A lysine near the start of the target chain stands out at this site, with its positive charge held in a short strand between a run of greasy residues and a small loop. The target is a DUF3006 domain-containing protein from Eubacteriales, possibly just one domain of it, and the binder is a 125-residue nanobody.

Target: MEVIKDCQSHVVCFVDAKTGLLESKYKKQITRMVIPIGSEITIIRDETQTVIKRISESAFEVLSSLAAA

Starting nanobody: QVQLVESGGGSVQAGGSLRLSCAASGYTSSIRAMGWFRQAPGKEREGVAALNTRGHIKYYADSVKGRFTVSLDNAKNTVYLQMNSLKPEDTALYYCAATSRRSIAGLSVSDYDYWGQGTQVTVSA

Predicted structure:
Amino acid sequence: MEVIKDCQSHVVCFVDAKTGLLESKYKKQITRMVIPIGSEITIIRDETQTVIKRISESAFEVLSSLAAA
Amino acid sequence: QVQLVESGGGSVQAGGSLRLSCAASGYTSSIRAMGWFRQAPGKEREGVAALNTRGHIKYYADSVKGRFTVSLDNAKNTVYLQMNSLKPEDTALYYCAATSRRSIAGLSVSDYDYWGQGTQVTVSA
């Protein structure tokens, strides 16, 4: 699995591009899901918003910005 | 040691396109990620687009979403930035960056170990 960081260089999740598996850990919670090609998930934490989109059988696209107050 | 050389900068009118290239040499097998940053006069250097060398994870700044595309030619150790629909606010010195650290680097300047000299992009109204 490969690491995804937000715009503040904090880890937000781990993904496997081949399977579409996404694992996110926040505090004591672990979330696991399979992201279909063409679908996206948004992870909102503290001061950042990170959109993670599965664009093919081999790639994810990441957009991260400061979250609205 | 890794050396990075950018090319493809220039002047264009708003709405135009440019393609930047960055060739890596030296210990290129150690590179885990490559990316593009930019710095306009009086501003801090900011991340534009980046990807890991496997090509699985691509990062884009919100300001370039849908207009810029980052890609990698592993055979040539060359990262590209296709810039479409250019705006005057895209005017900046564009830097190529690379890292050999195991954690995947996003768009933070502090995540990158190696830097090119920069190539100027100027977009006139």

Every structure and outcome here is a computer prediction, with nothing measured in a lab. Numbering runs sequentially along each chain and follows no antibody scheme.

At the start, the nanobody's CDR3 reaches that lysine, target K5, and nearby target S9. CDR2 meets target E2 and pairs, backbone to backbone, with the target strand at F60 and V62. All mutations are in the nanobody, and each mutant is built on the running best.

## Mutant 1

R54->K + Y59->N changes CDR2, where R54 grazes target E2 and Y59 lies against target V62 while hydrogen-bonding to the target K5 backbone. The mutant ranks worse than the start, and the prediction cannot place it reliably. A small, polar asparagine may cover the valine poorly.

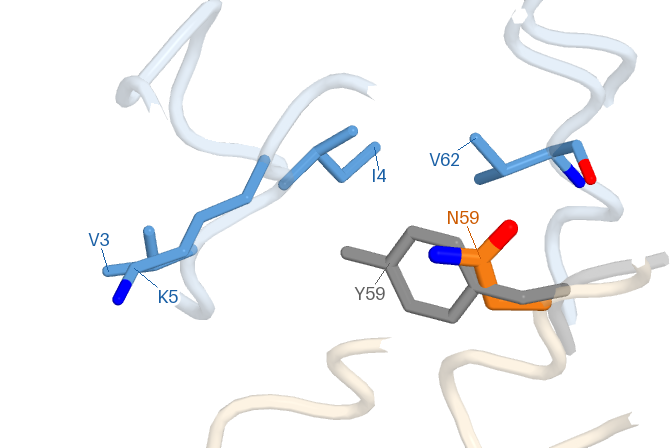
Y59->N near target K5 and V62, with the old side chain gray, the new one orange and target residues blue. Here and below, any dashes link polar atoms that lie close in one sampled model; the discussion ignores those that don't recur across predictions.

## Mutant 2

In G55->N + I104->L, both old residues are peripheral: G55 in CDR2 brushes target S58 and A59, and I104 in CDR3 brushes target V3 and K5. This pair ranks lower, with an uncertain binding position. Such light contacts explain little, though CDR2 may need glycine's flexibility.

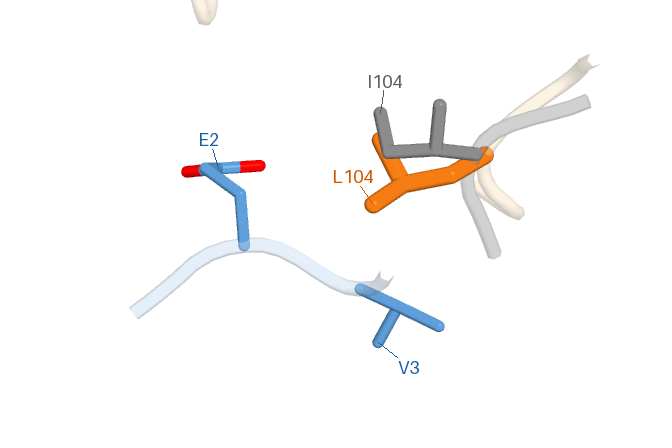
I104->L beside target E2 and V3.

## Mutant 3

I57->L + K58->F + Y59->D rewrites the paired stretch of CDR2. I57 nestles against target E2, I4 and F60, K58 bonds through its backbone to target F60 and V62, and Y59 meets target V62 and K5. The mutant comes out behind in the prediction, without a dependable placement. A charged aspartate beside the valine is one plausible cost among several.

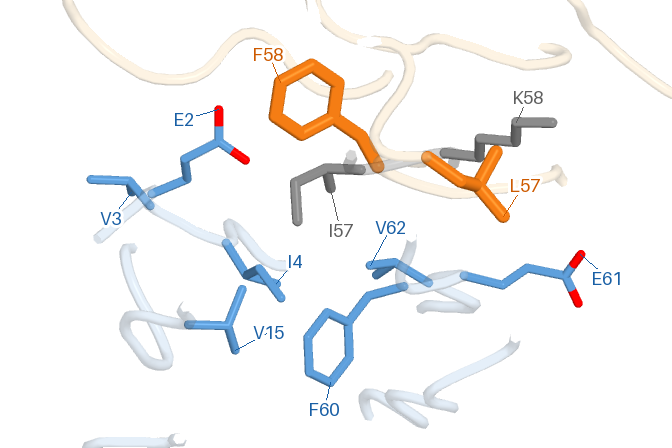
K58->F and I57->L, laid onto the earlier design's pose, near target I4, F60 and V62.

## Mutant 4

I57->Y + D111->T alters the isoleucine beside target I4 and F60, along with the CDR3 aspartate that forms a salt bridge with target K5 and a hydrogen bond with target S9. It ranks worse, and no clear complex emerges. Tyrosine may be too bulky here, and neutral threonine cannot offset the lysine's charge.

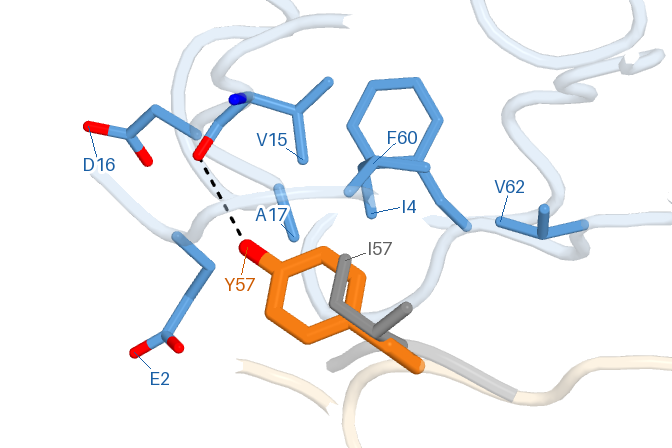
I57->Y among target I4, V15, F60 and V62.

## Mutant 5

R54->N + I104->L + S108->I replaces two residues that only skim the target, R54 at E2 and I104 at V3 and K5, plus a CDR3 serine hydrogen-bonded to target S9. The mutant ranks higher and becomes the running best.

N54 hydrogen-bonds to target E2, the L104 backbone bonds to target K5, and I108 rests along target C7, Q8 and S9. A short polar group and broader coverage of the loop could both help. Since I104->L is tolerated here, suspicion in mutant 2 shifts toward G55->N.

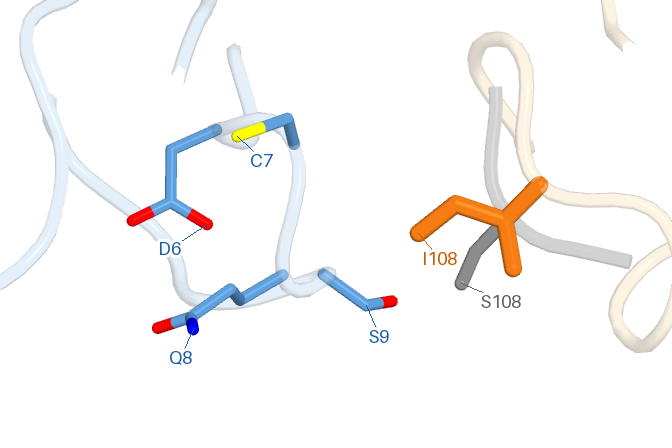
S108->I against target C7, Q8 and S9.

## Mutant 6

A105->N + I108->S + D111->V stays within CDR3. A105 has no lasting contact, I108 covers target C7 to S9, and D111 currently bonds to target S9. The combination ranks lower, its position unresolved. Giving up both holds on the target loop is a likely cause.

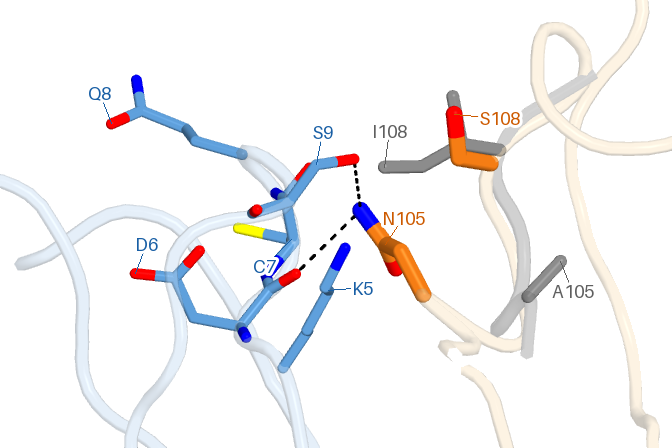
A105->N and I108->S near target K5 through S9.

## Mutant 7

N54->R + L107->Y + I108->S exchanges the asparagine bonded to target E2, a CDR3 leucine with no consistent partner, and the isoleucine on the target loop. This mutant comes out behind in the prediction.

Y107 reaches target C7 and S64 and bonds to the backbone of target V62 and S64, while L104 gains contact with target V3. However, R54 and S108 only graze target E2 and S9. The new contacts apparently cannot repay those losses, though tyrosine's own effect is unknown.

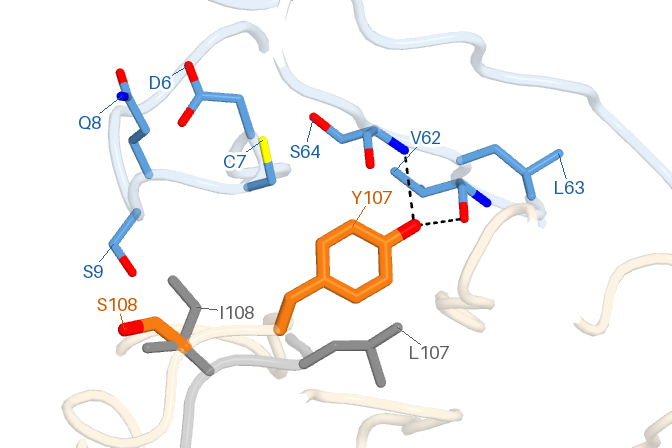
L107->Y and I108->S near target C7, S9, V62 and S64.

## Mutant 8

H56->M + Y59->F involves two CDR2 rings. H56 hydrogen-bonds to target E2, leans on target E2 and A17, and pairs with the target F60 backbone, while Y59 meets target V62 and K5. The result ranks far worse and cannot be placed with confidence. Methionine lacks histidine's hydrogen-bond donor and phenylalanine lacks tyrosine's hydroxyl, so either change could contribute.

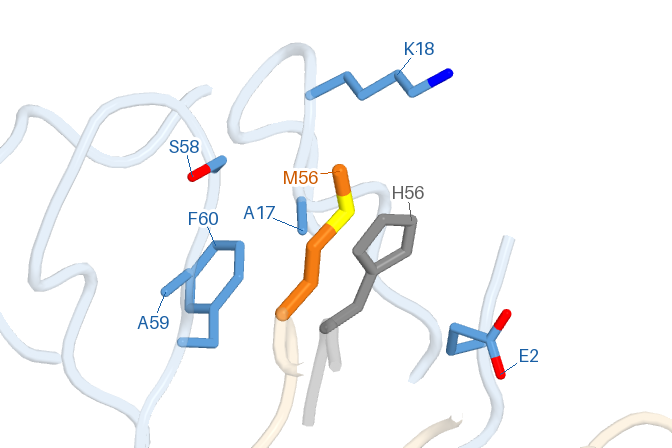
H56->M near target E2, A17 and F60.

## Mutant 9

L104->G + D111->E changes a residue that bonds to target K5 through its backbone and another that bonds to target S9. The pair ranks better, and both mutations carry forward.

G104 keeps the backbone bond, which needs no side chain. E111 retains target S9 and restores the salt bridge with target K5. Glutamate's extra carbon probably helps it reach both, although glycine may also let the loop settle.

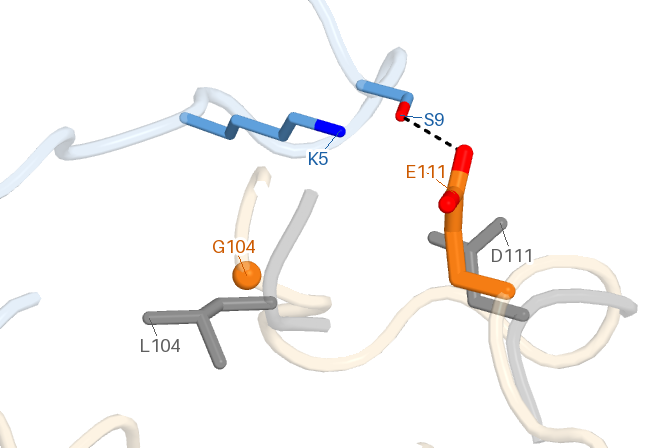
D111->E and L104->G beside target K5 and S9.

## Mutant 10

K58->L + S103->E swaps the lysine paired with the backbone of target F60 and V62, and a CDR3 serine hydrogen-bonded to target K5. It comes out ahead in the prediction, giving a new running best.

L58 preserves the pairing, and E103 lies against target V3 and K5, forming a salt bridge with the latter. I57 loses touch with target E2. Either the added charge pair or a less polar strand could account for the gain.

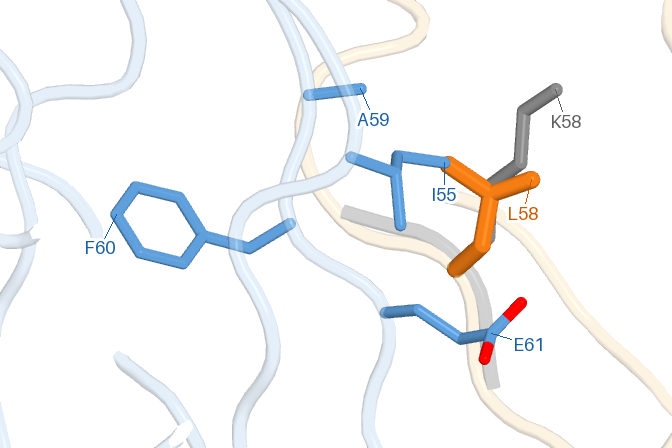
K58->L near target I55, A59, F60 and E61.

## Mutant 11

Y59->L + E103->S replaces the tyrosine at target V62 and K5, and the glutamate just paired with target K5. The mutant ranks higher and takes over as the running best.

L59 still covers target V62 but gives up the bond to the target K5 backbone. S103 bonds to and rests against target K5. Framework residues Y60 and D62 now both pair with the target S64 backbone, and N52 bonds to target E2, while I108 leaves target C7. Leucine's smaller, greasy side chain may let the strands close over a longer stretch. Neither the tyrosine hydroxyl nor the E103 salt bridge is essential.

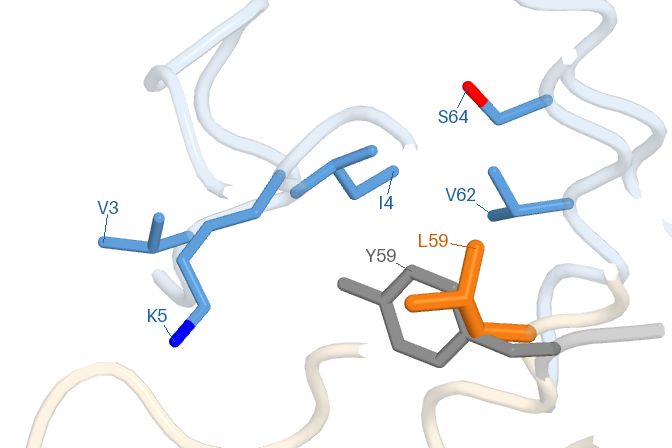
Y59->L near target K5, V62 and S64.

## Mutant 12

N54->P + I57->L acts on the asparagine bonded to target E2 and the isoleucine touching target I4. This one ranks far lower.

L57 touches target E2 and I4, but P54 has no stable contact. H56 also loses target E2, and Y60 unpairs from target S64. Proline cannot donate a hydrogen bond and may distort CDR2, though leucine could share the blame.

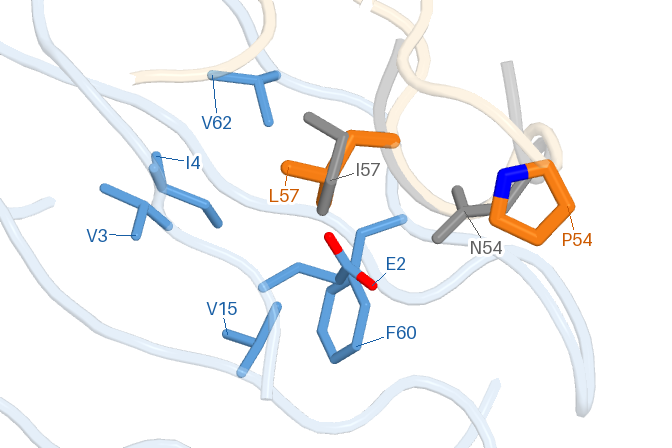
I57->L and N54->P near target E2, I4 and F60.

## Mutant 13

N54->S + L59->F again varies a partner of target E2, together with the leucine on target V62. The prediction puts it far behind.

Both new residues keep those contacts, and H56 and I57 pick up target S58 and E2, respectively. Yet Y60 and D62 unpair from target S64, and D62 leaves target S65. An aromatic ring at 59 may hold that end of the strands apart.

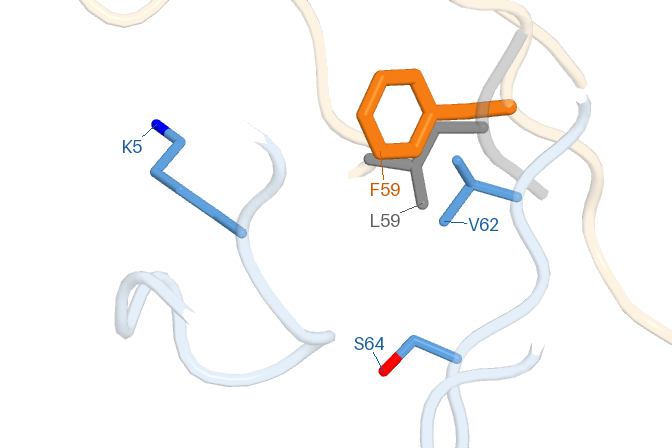
L59->F near target K5, V62 and S64.

## Mutant 14

L59->F + A105->R changes the leucine on target V62 and an alanine that skims target K5. It ranks far worse, with no trustworthy arrangement of the chains. The ring may again crowd the strands, and arginine could repel the target lysine.

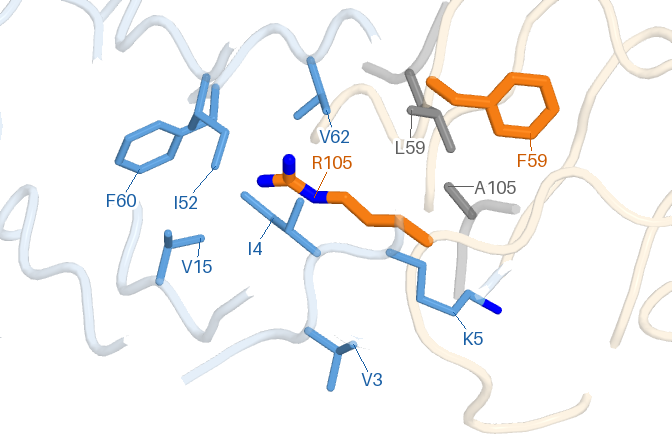
L59->F and A105->R, laid onto the earlier design's pose, near target I4, K5 and V62.

## Mutant 15

L107->D + I108->F concerns L107, which now touches target C7, and I108, which lies along target Q8 and S9. The mutant comes out far behind in the prediction, and its placement is unclear. Aspartate puts a charge where a greasy contact was, and phenylalanine may fit the loop poorly.

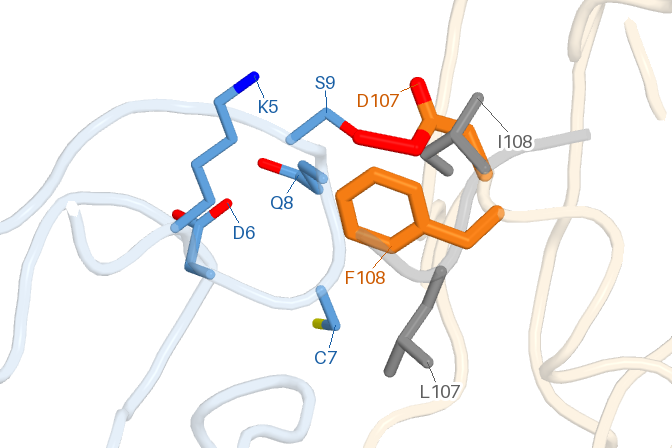
I108->F and L107->D near target C7, Q8 and S9.

## Mutant 16

G55->P + I57->D replaces the glycine skirting target S58 and A59 and the isoleucine against target I4. It ranks far lower, again without a settled binding position. Proline restricts the backbone, and aspartate brings a negative charge to a greasy patch near target E2, so both are plausible liabilities.

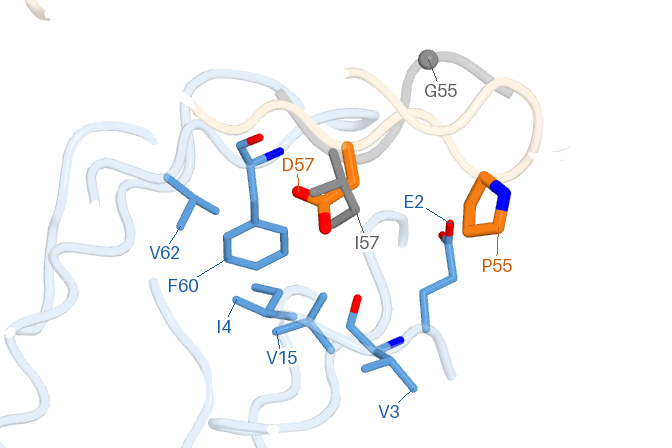
I57->D and G55->P, laid onto the earlier design's pose, near target E2, I4 and F60.

## Mutant 17

H56->G + L59->Y + E111->A spans the interface: H56 meets target E2, A17 and F60, L59 covers target V62, and E111 holds target K5 and S9. The trio ranks far worse.

G56 keeps only the backbone pairing with target F60, and A111 makes no lasting contact. Y59 stays on target V62, but Y60 and D62 release target S64 and S65. I57 gains target E2 and V15, and framework K65 forms a salt bridge with target E61. These gains apparently cannot offset losses in three places.

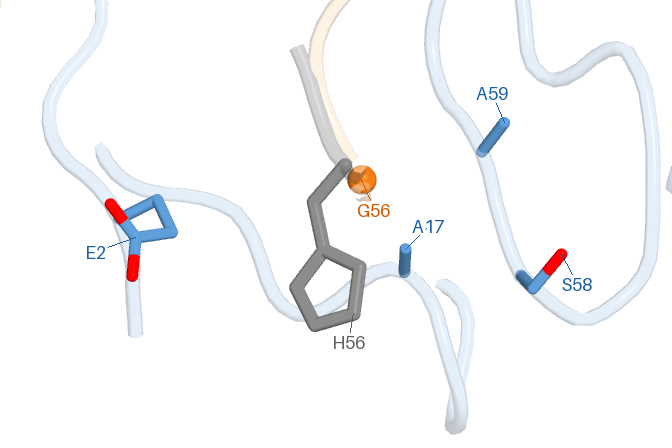
H56->G near target E2, A17, S58 and A59.

## Mutant 18

A105->Q + I108->Y enlarges the alanine grazing target K5 and the isoleucine on target Q8 and S9. The mutant ranks far lower.

Q105 still only grazes target K5, Y108 spreads across target C7 to S9, and I57 regains target E2. Meanwhile, S103 stops resting against target K5, and Y60 and D62 unpair from target S64. The added bulk may shift the whole nanobody, so a wider local contact comes at a cost elsewhere.

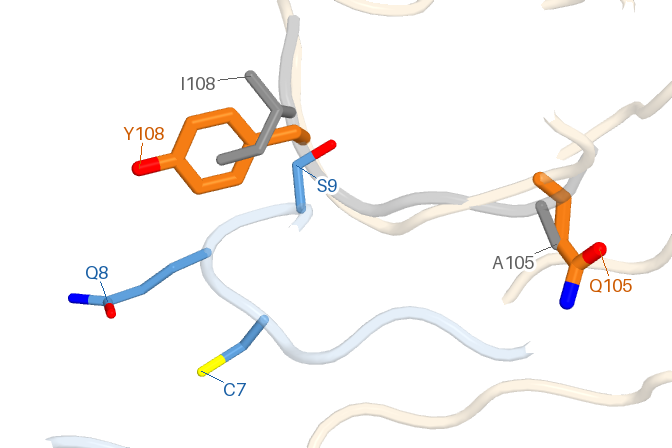
I108->Y and A105->Q near target C7, Q8 and S9.

## What the predictions favor

Mutant 11 is the overall best. It ranks far higher than the start and has a confidently modelled interface, although whether it really binds is unknown. It carries R54->N + K58->L + Y59->L + I104->G + S108->I + D111->E.

Final nanobody: QVQLVESGGGSVQAGGSLRLSCAASGYTSSIRAMGWFRQAPGKEREGVAALNTNGHILLYADSVKGRFTVSLDNAKNTVYLQMNSLKPEDTALYYCAATSRRSGAGLIVSEYDYWGQGTQVTVSA

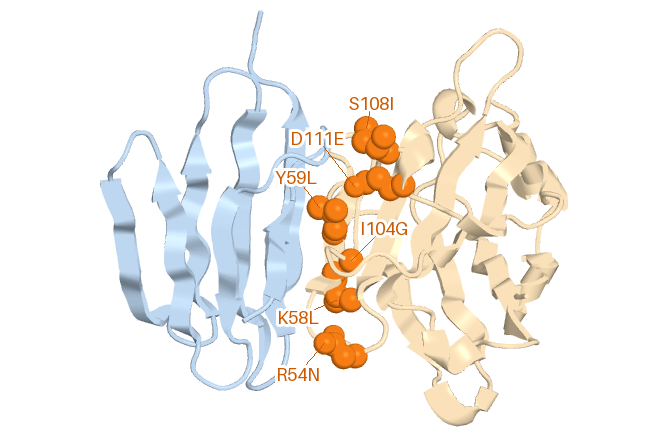
The whole final complex, with the target pale blue, the nanobody pale orange and side chains that differ from the start as orange spheres.

Because every mutant combines mutations, single-position preferences remain inferences. The predictions favor extended backbone pairing between nanobody residues 56 to 62 and target F60, V62 and S64. Leucines at 58 and 59 suit that strand, with isoleucine at 57 against target I4 and glycine retained at 55.

On either side, the target favors well-placed polar partners: nanobody N52, N54 and H56 for target E2, and S103, the G104 backbone and E111 for target K5. E111 also reaches target S9, while the medium-sized greasy side chains of L107 and I108 cover the target's C7 to S9 loop.

The predictions argue against proline at nanobody positions 54 and 55, replacing H56 or I57, returning a ring to 59, enlarging A105, putting serine or a ring at 108, and removing the acid at 111. Above all, they disfavor extra local contacts that come at the expense of the long strand pairing.